# Fitting a minibinder to an IS3 family transposase

How does a small protein grip a surface where greasy side chains lie among charged ones? This site on a bacterial IS3 family transposase poses that problem: a binder must cover nonpolar groups without leaving nearby carboxylates cut off from water and unpartnered.

Target sequence: MIMSISGSRTRSSTKRRAVKFAVEEGLGSSAVACRALGLPRSTYYRVSQISEESLEMQKEILRLSEKHPRYGYRRITAMMRRDGYQINEKRVLRVRREAGFKVSKKQRRAKRVGLSTARRRKAVKRGDVWSWDFVSDQTANGSQFRILTLIDEHTRECLATHAGWSIRAVDVITIIEAAIERYGAPNHIRSDNGPEFIAYAVQDWLKDLEIEILYIKPGSLWENAYIESFHDKLRDELLNREIFGSLREAQVILESWRCEYNEERPHSSLGYQTPTEFAASCEIPLRPTASAPFRSASKGRSSNPIPNRNITPAGP

Starting binder, 68 residues: MSERERRKEYLREKIARHQRLIDQFEGELREQEERPGIYSDDYLERAREFIARSKRNREAYRAELRAL

Modelled complex:
Amino acid sequence: MIMSISGSRTRSSTKRRAVKFAVEEGLGSSAVACRALGLPRSTYYRVSQISEESLEMQKEILRLSEKHPRYGYRRITAMMRRDGYQINEKRVLRVRREAGFKVSKKQRRAKRVGLSTARRRKAVKRGDVWSWDFVSDQTANGSQFRILTLIDEHTRECLATHAGWSIRAVDVITIIEAAIERYGAPNHIRSDNGPEFIAYAVQDWLKDLEIEILYIKPGSLWENAYIESFHDKLRDELLNREIFGSLREAQVILESWRCEYNEERPHSSLGYQTPTEFAASCEIPLRPTASAPFRSASKGRSSNPIPNRNITPAGP
Amino acid sequence: MSERERRKEYLREKIARHQRLIDQFEGELREQEERPGIYSDDYLERAREFIARSKRNREAYRAELRAL
Repeated sequence: MIMSISGSRTRSSTKRRAVKFAVEEGLGSSAVACRALGLPRSTYYRVSQISEESLEMQKEILRLSEKHPRYGYRRITAMMRRDGYQINEKRVLRVRREAGFKVSKKQRRAKRVGLSTARRRKAVKRGDVWSWDFVSDQTANGSQFRILTLIDEHTRECLATHAGWSIRAVDVITIIEAAIERYGAPNHIRSDNGPEFIAYAVQDWLKDLEIEILYIKPGSLWENAYIESFHDKLRDELLNREIFGSLREAQVILESWRCEYNEERPHSSLGYQTPTEFAASCEIPLRPTASAPFRSASKGRSSNPIPNRNITPAGP
Repeated sequence: MSERERRKEYLREKIARHQRLIDQFEGELREQEERPGIYSDDYLERAREFIARSKRNREAYRAELRAL
């Protein structure tokens, strides 16, 4: 092991190891060895009392920080506590700073501070309002693709992420049907796009299911705050940090991130619960669909144990 | 307006909506025939299944409307 030759910290660590070695080899007491090597006895005993549990906590703080480089110390603390550690935020902050972890503040556009005159429906329970939107990205070779995202505005759950070269009316219907099958039907879907930008087939299909589209006014960014906040996290934590070799790879990575977001990511707006934890505390079930979900995928959707990986198209 | 007349109006609207859905996706199938490769095989399969389901729904509503 090559030792650093810089700084007094390195010399103090070297002196402690030498004192420990001398005592273990029977060359003298710790008091004698500390005197001989110029190390204060109080310093020696203090660092020798570092518990194995304390070292394990430090390792876990650093492991989570490396896995989630965009999480700050409060999110890391919440994750540690969920795993059963008894730890305070100050210790997590100190350990991260000493190891050089610092989350730069995201650059946000200044939000216009104006009172909205428009009434809008705020989600008051799970399944009251879903929000959809698109985000663009590209593969390593520069081919552009779109991601349809769908969230529950109350629980903050990410209900779908779907990457496609194009996302057309049947694709939108299929994605929403799968989400309805898994999560129950919503009462409303909020859209940043006006009706002229949404395929008539999607609008008619939603009306048939008695799902109301809530259109926001252009330039009313506050009305779309929940999905914009979600997209900020998606970009900051995944899209800006990944290079996608293919659309299939993008979809796999997006799905993995969606599960992590729902099940592991603490949210300050949810009292540092994950969306899945918060959703479980919502005891009111979502309303059933007016009709059964799309059933065209019923040909052995639960994979037959014998066949190869010929998976039928989207469905539950 | 009577409840019977409201139900008839509701059914006519449902029939019309499913007819527009059918027309939309049958138009996409025709576009594919003229220019193969526009749509993936998975997309086309889902569109055909959606058309078939919408046709079944339309006929069920038509039958109910005739019974009123």

The binder presents two helices and a loop to a patch containing target Val170, Ile173 and Trp205, along with acidic Asp171, Glu177, Asp204 and Asp208. All structures and outcomes here are computed predictions, plausible but untested by experiment. Each variant is made from, and compared with, the incumbent, the best design so far.

## 1. K14V and Y43M

Q: How do K14V and Y43M together affect the bound state?

A: It is predicted to be destabilised. In the incumbent, binder Lys14 on helix 1 forms a salt bridge with target Asp208 and hydrogen-bonds to its backbone. Binder Tyr43 on helix 2 rests against target Arg168, Val170 and Asp171. The variant cannot be placed reliably, and neither edit can be blamed alone.

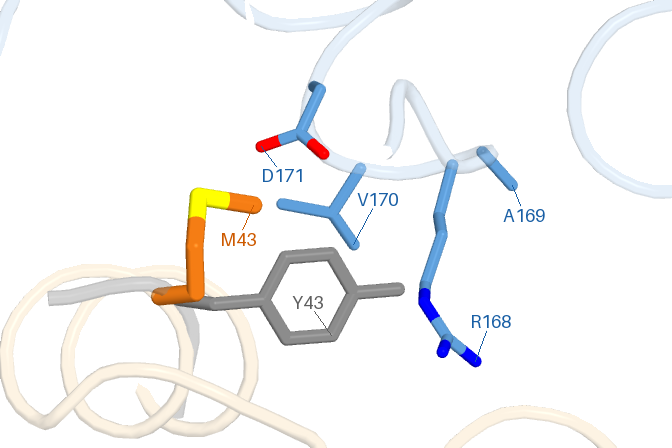
Y43M overlaid on the earlier pose, with the old side chain gray, the new one orange, and target Arg168, Ala169, Val170 and Asp171 blue. These views use one predicted model apiece and draw its polar contacts as dashes; the text follows the consensus of the predictions, so the two can differ.

## 2. Y43F and E49F

Q: How do Y43F and E49F look for binding?

A: Poor; predicted binding deteriorates. On binder helix 2, Tyr43 loses its hydroxyl, while Glu49, which has no lasting target contact, trades its charge for a ring. No dependable binding arrangement emerges, and the edits' effects cannot be separated.

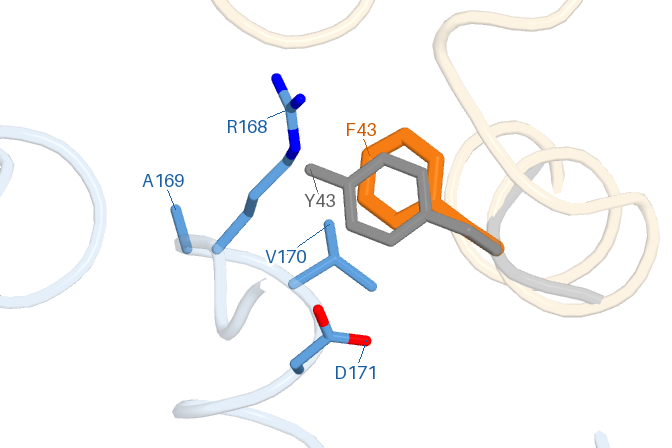
Y43F overlaid on the earlier pose, beside target Arg168, Val170 and Asp171.

## 3. R17Q

Q: Will the target be bound less tightly after R17Q?

A: Yes, less tightly, according to the prediction. Arg17 on binder helix 1 lies against target Asp204, Lys207 and Asp208. The variant's placement is uncertain, but shorter, neutral glutamine probably suits this mostly acidic stretch less well.

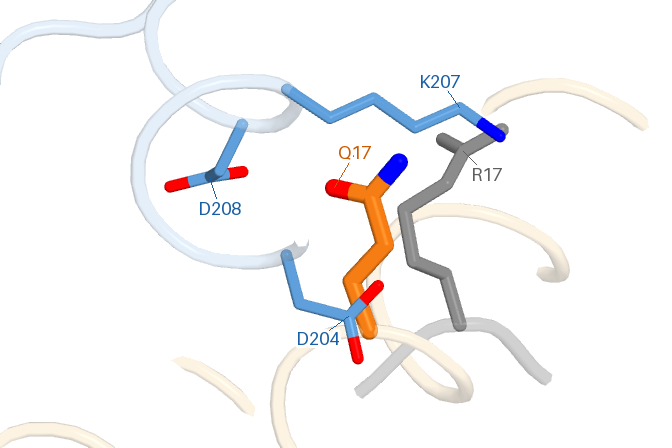
R17Q with target Asp204, Lys207 and Asp208.

## 4. R46H

Q: What does R46H do to the bound state?

A: The modelled bound state is destabilised. Arg46 on binder helix 2 leans on target Thr174. Histidine's contacts are unresolved; its shorter reach and usually neutral ring may be drawbacks near the target's acidic residues.

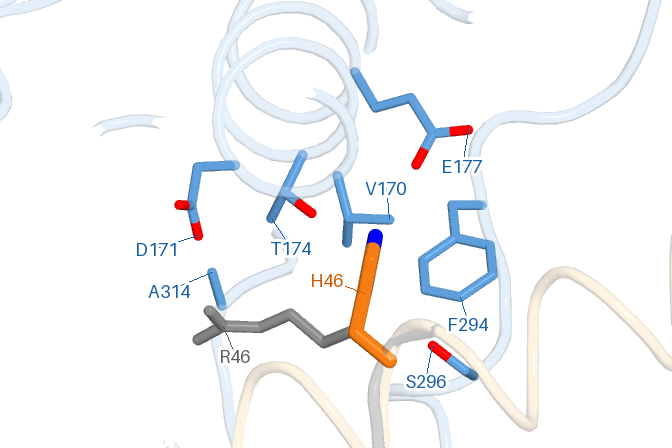
R46H overlaid on the earlier pose, near target Asp171, Thr174 and Glu177.

## 5. R20Y

Q: What is the outlook for binding with R20Y?

A: Unfavourable; computed binding weakens. Arg20 on binder helix 1 forms a salt bridge with target Asp204. Tyrosine cannot supply that charge pairing, a likely cause, although the variant yields no trustworthy geometry to inspect.

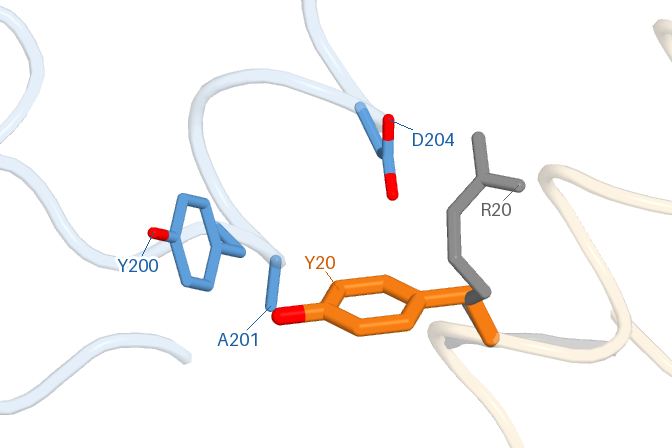
R20Y overlaid on the earlier pose, with target Tyr200, Ala201 and Asp204.

## 6. R46W

Q: Does R46W loosen the hold on the target?

A: Yes, a looser hold is expected. A rigid, uncharged indole replaces the binder arginine beside target Thr174, and the complex becomes uncertain. Together with histidine, this suggests that rings substitute poorly for a flexible, positive side chain here.

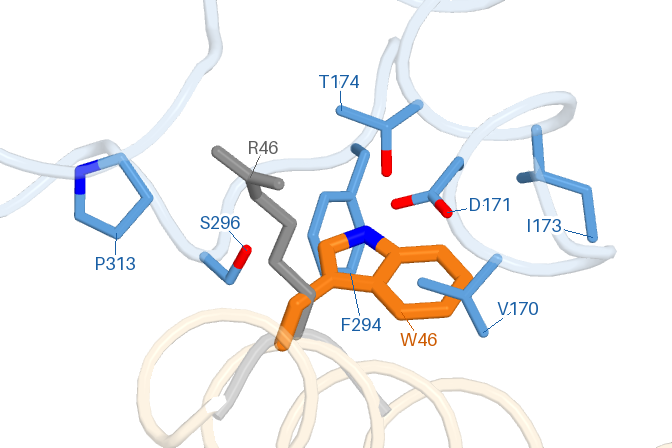
R46W overlaid on the earlier pose, near target Val170, Asp171 and Thr174.

## 7. R20P

Q: How would you characterise the impact of R20P on the bound state?

A: It is destabilising in the prediction. Like tyrosine, proline lacks the charge to pair with target Asp204. It may also distort binder helix 1, having no backbone amide hydrogen, but there is no reliable pose to confirm this.

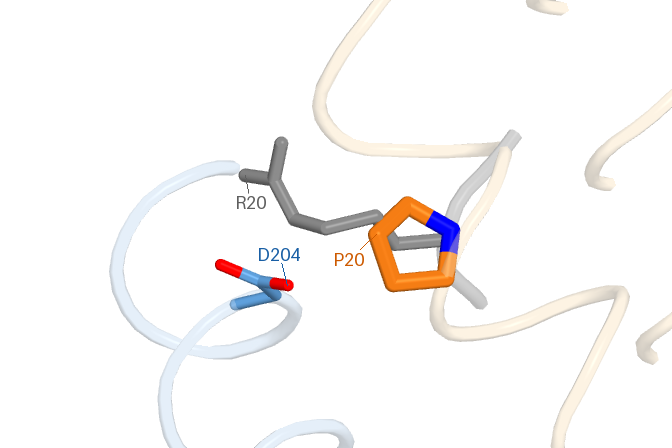
R20P overlaid on the earlier pose, beside target Asp204.

## 8. K14Y

Q: How does K14Y look for binding?

A: Poor; modelled binding declines. The edit removes the binder amine that engages target Asp208, and where tyrosine settles is unclear. Lost charge is a plausible reason, consistent with the earlier variant carrying valine here.

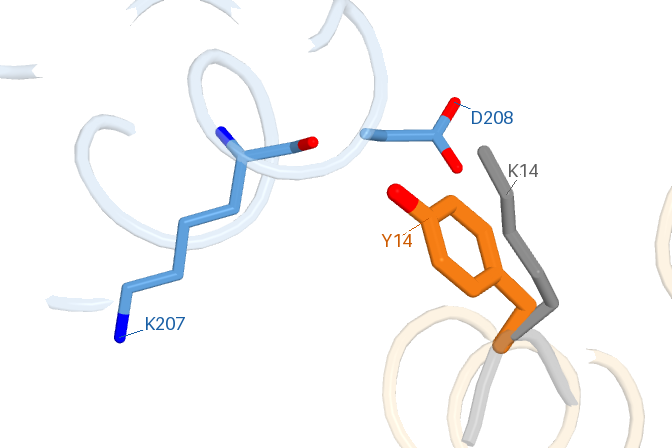
K14Y overlaid on the earlier pose, with target Lys207 and Asp208.

## 9. Y39N

Q: Will the target be held less tightly after Y39N?

A: Yes, weaker binding is predicted. Tyr39 in the binder's loop lies against target Arg168. Aromatic rings pair well with arginine, and small asparagine probably cannot replace that surface, though its own contacts remain undetermined.

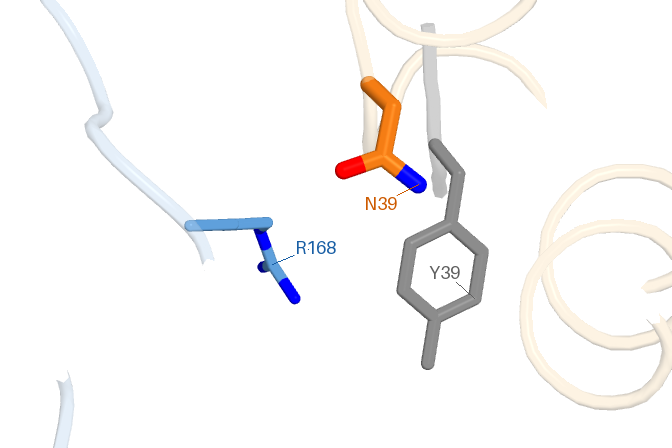
Y39N beside target Arg168.

## 10. H18F

Q: How does the bound state respond to H18F?

A: It is computed to be less stable. His18 on binder helix 1 touches target Asp208 and hydrogen-bonds to it. The variant finds no convincing placement, perhaps because phenylalanine offers the carboxylate no hydrogen-bond donor. The starting design remains the incumbent.

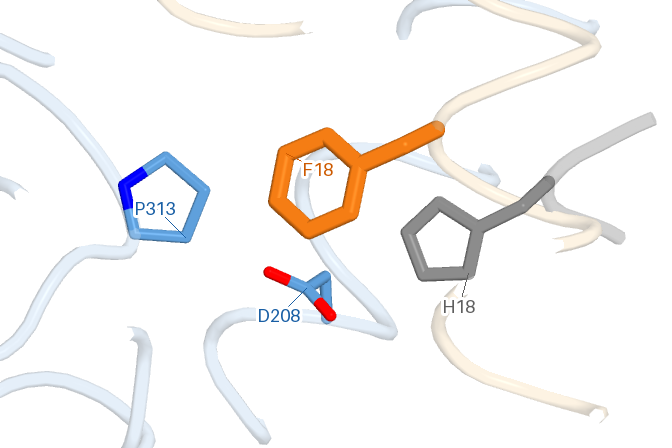
H18F with target Asp208 and Pro313.

## 11. H18Q

Q: How does H18Q look for binding?

A: Very promising: predicted binding improves greatly. Binder Gln18 keeps the hydrogen bond to target Asp208, gives up histidine's packing there, and the binder shifts on the target. A flexible amide may meet the carboxylate at a better angle, though these contacts alone do not explain so large a gain. H18Q is carried forward.

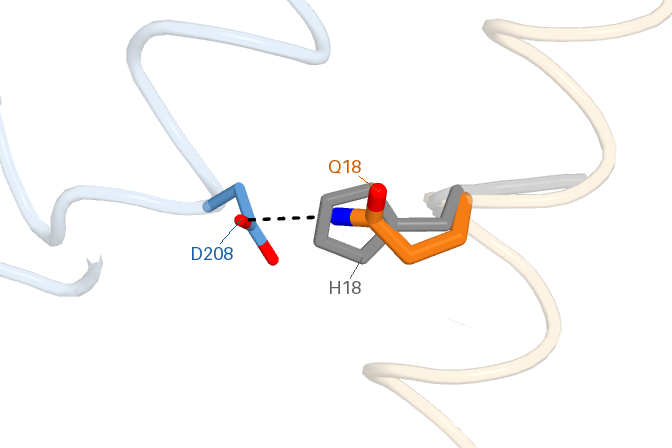
H18Q beside target Asp208, with the old binder overlaid on the new pose.

## 12. R46K

Q: Will the target be bound less tightly after R46K?

A: No, more tightly, the prediction says. In the current incumbent, binder Arg46 contacts target Val170, forms a salt bridge with Asp171 and hydrogen-bonds to Thr174. Lysine keeps the packing and salt bridge but drops the hydrogen bond.

The binder shifts again, bringing its Phe50 against target Val170 and its Asp42 near the similarly charged target Asp171. Unlike histidine or tryptophan, lysine preserves a flexible positive charge, and the added packing may outweigh the costs. R46K joins the incumbent.

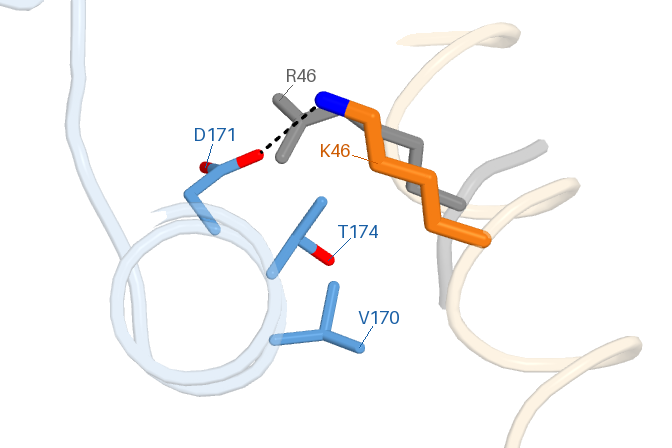
R46K with target Val170, Asp171 and Thr174.

## 13. Q24F and R56L

Q: What impact do Q24F and R56L have on the bound state?

A: The modelled bound state is stabilised. Gln24 on binder helix 1 touches target Tyr200 and Ala201, hydrogen-bonding to Asp204 and the Ala201 backbone. In a shifted pose, Phe24 instead sits against target Ala169 and Ala201. On binder helix 2, Arg56 only grazes target Gly315 and Pro316, and Leu56 makes no persistent contact. Covering the alanines with a ring may help, but neither edit is tested alone. Both are kept.

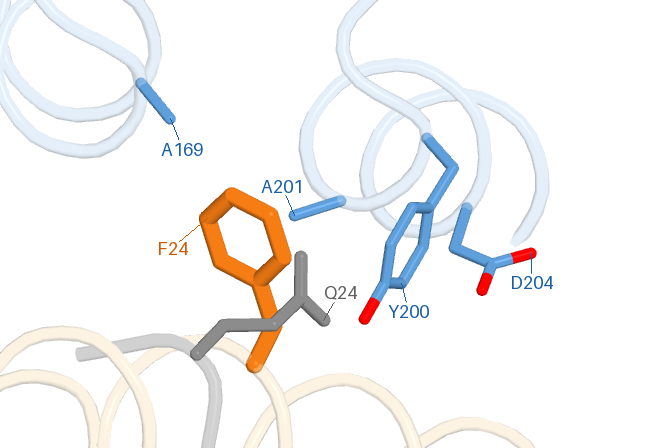
Q24F with target Ala169, Tyr200, Ala201 and Asp204.

## 14. Y43F

Q: How does Y43F on its own look for binding?

A: Very poor; predicted binding deteriorates sharply. In the incumbent, binder Tyr43 nestles against target Arg168, Val170 and Asp171 and hydrogen-bonds to the Val170 backbone. Phenylalanine lacks only the hydroxyl, yet the variant cannot be positioned reliably, suggesting that this bond anchors the ring. The incumbent stands.

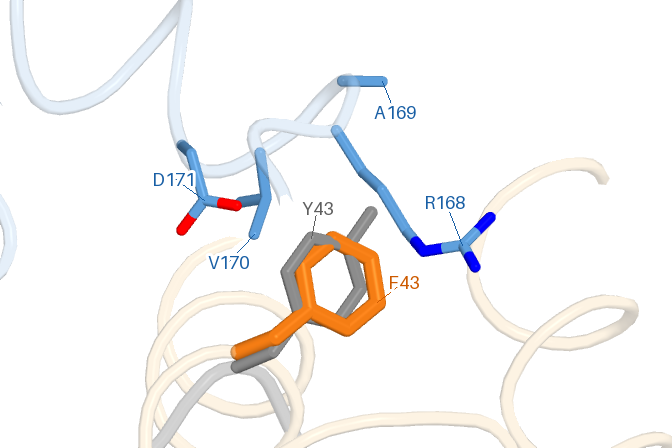
Y43F overlaid on the earlier pose, with target Arg168, Ala169, Val170 and Asp171.

## What this target wants

The best design carries H18Q, Q24F, R46K and R56L. It is predicted to bind far better than the start, with a confidently modelled interface.

Final sequence: MSERERRKEYLREKIARQQRLIDFFEGELREQEERPGIYSDDYLEKAREFIARSKLNREAYRAELRAL

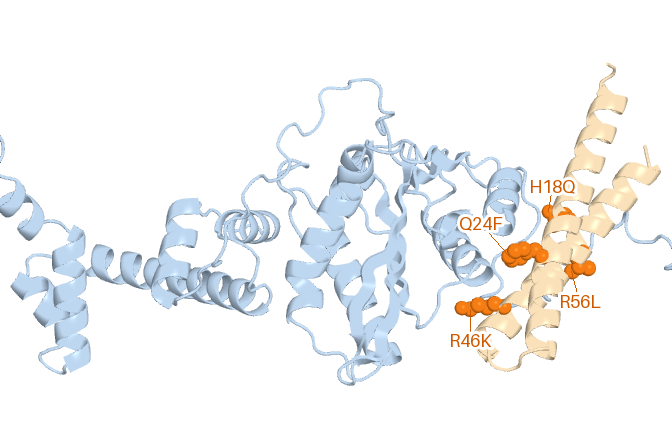
The final complex, target pale blue and binder pale orange, with side chains that differ from the start as orange spheres.

The predictions favour positive charges and hydrogen-bond donors facing the target's acids. Binder Lys14, Arg17 and Gln18 engage target Asp208, while binder Arg20, Lys46 and Arg53 pair with target Asp204, Asp171 and Glu177, respectively. Glutamine is preferred to histidine at binder position 18, and lysine to arginine at 46.

In the modelled nonpolar patch, binder Leu21, Phe24, Phe25 and Phe50 together cover target Ala169, Val170, Ile173, Ala201, Trp205 and Phe294. Tyrosines are favoured at binder positions 39 and 43, both against target Arg168, with Tyr43 also bonding to the target backbone.

The predictions argue against neutralising binder positions 14, 17 or 20, placing a nonpolar ring at 18, putting an aromatic side chain at 46, shrinking Tyr39, or removing the hydroxyl of Tyr43.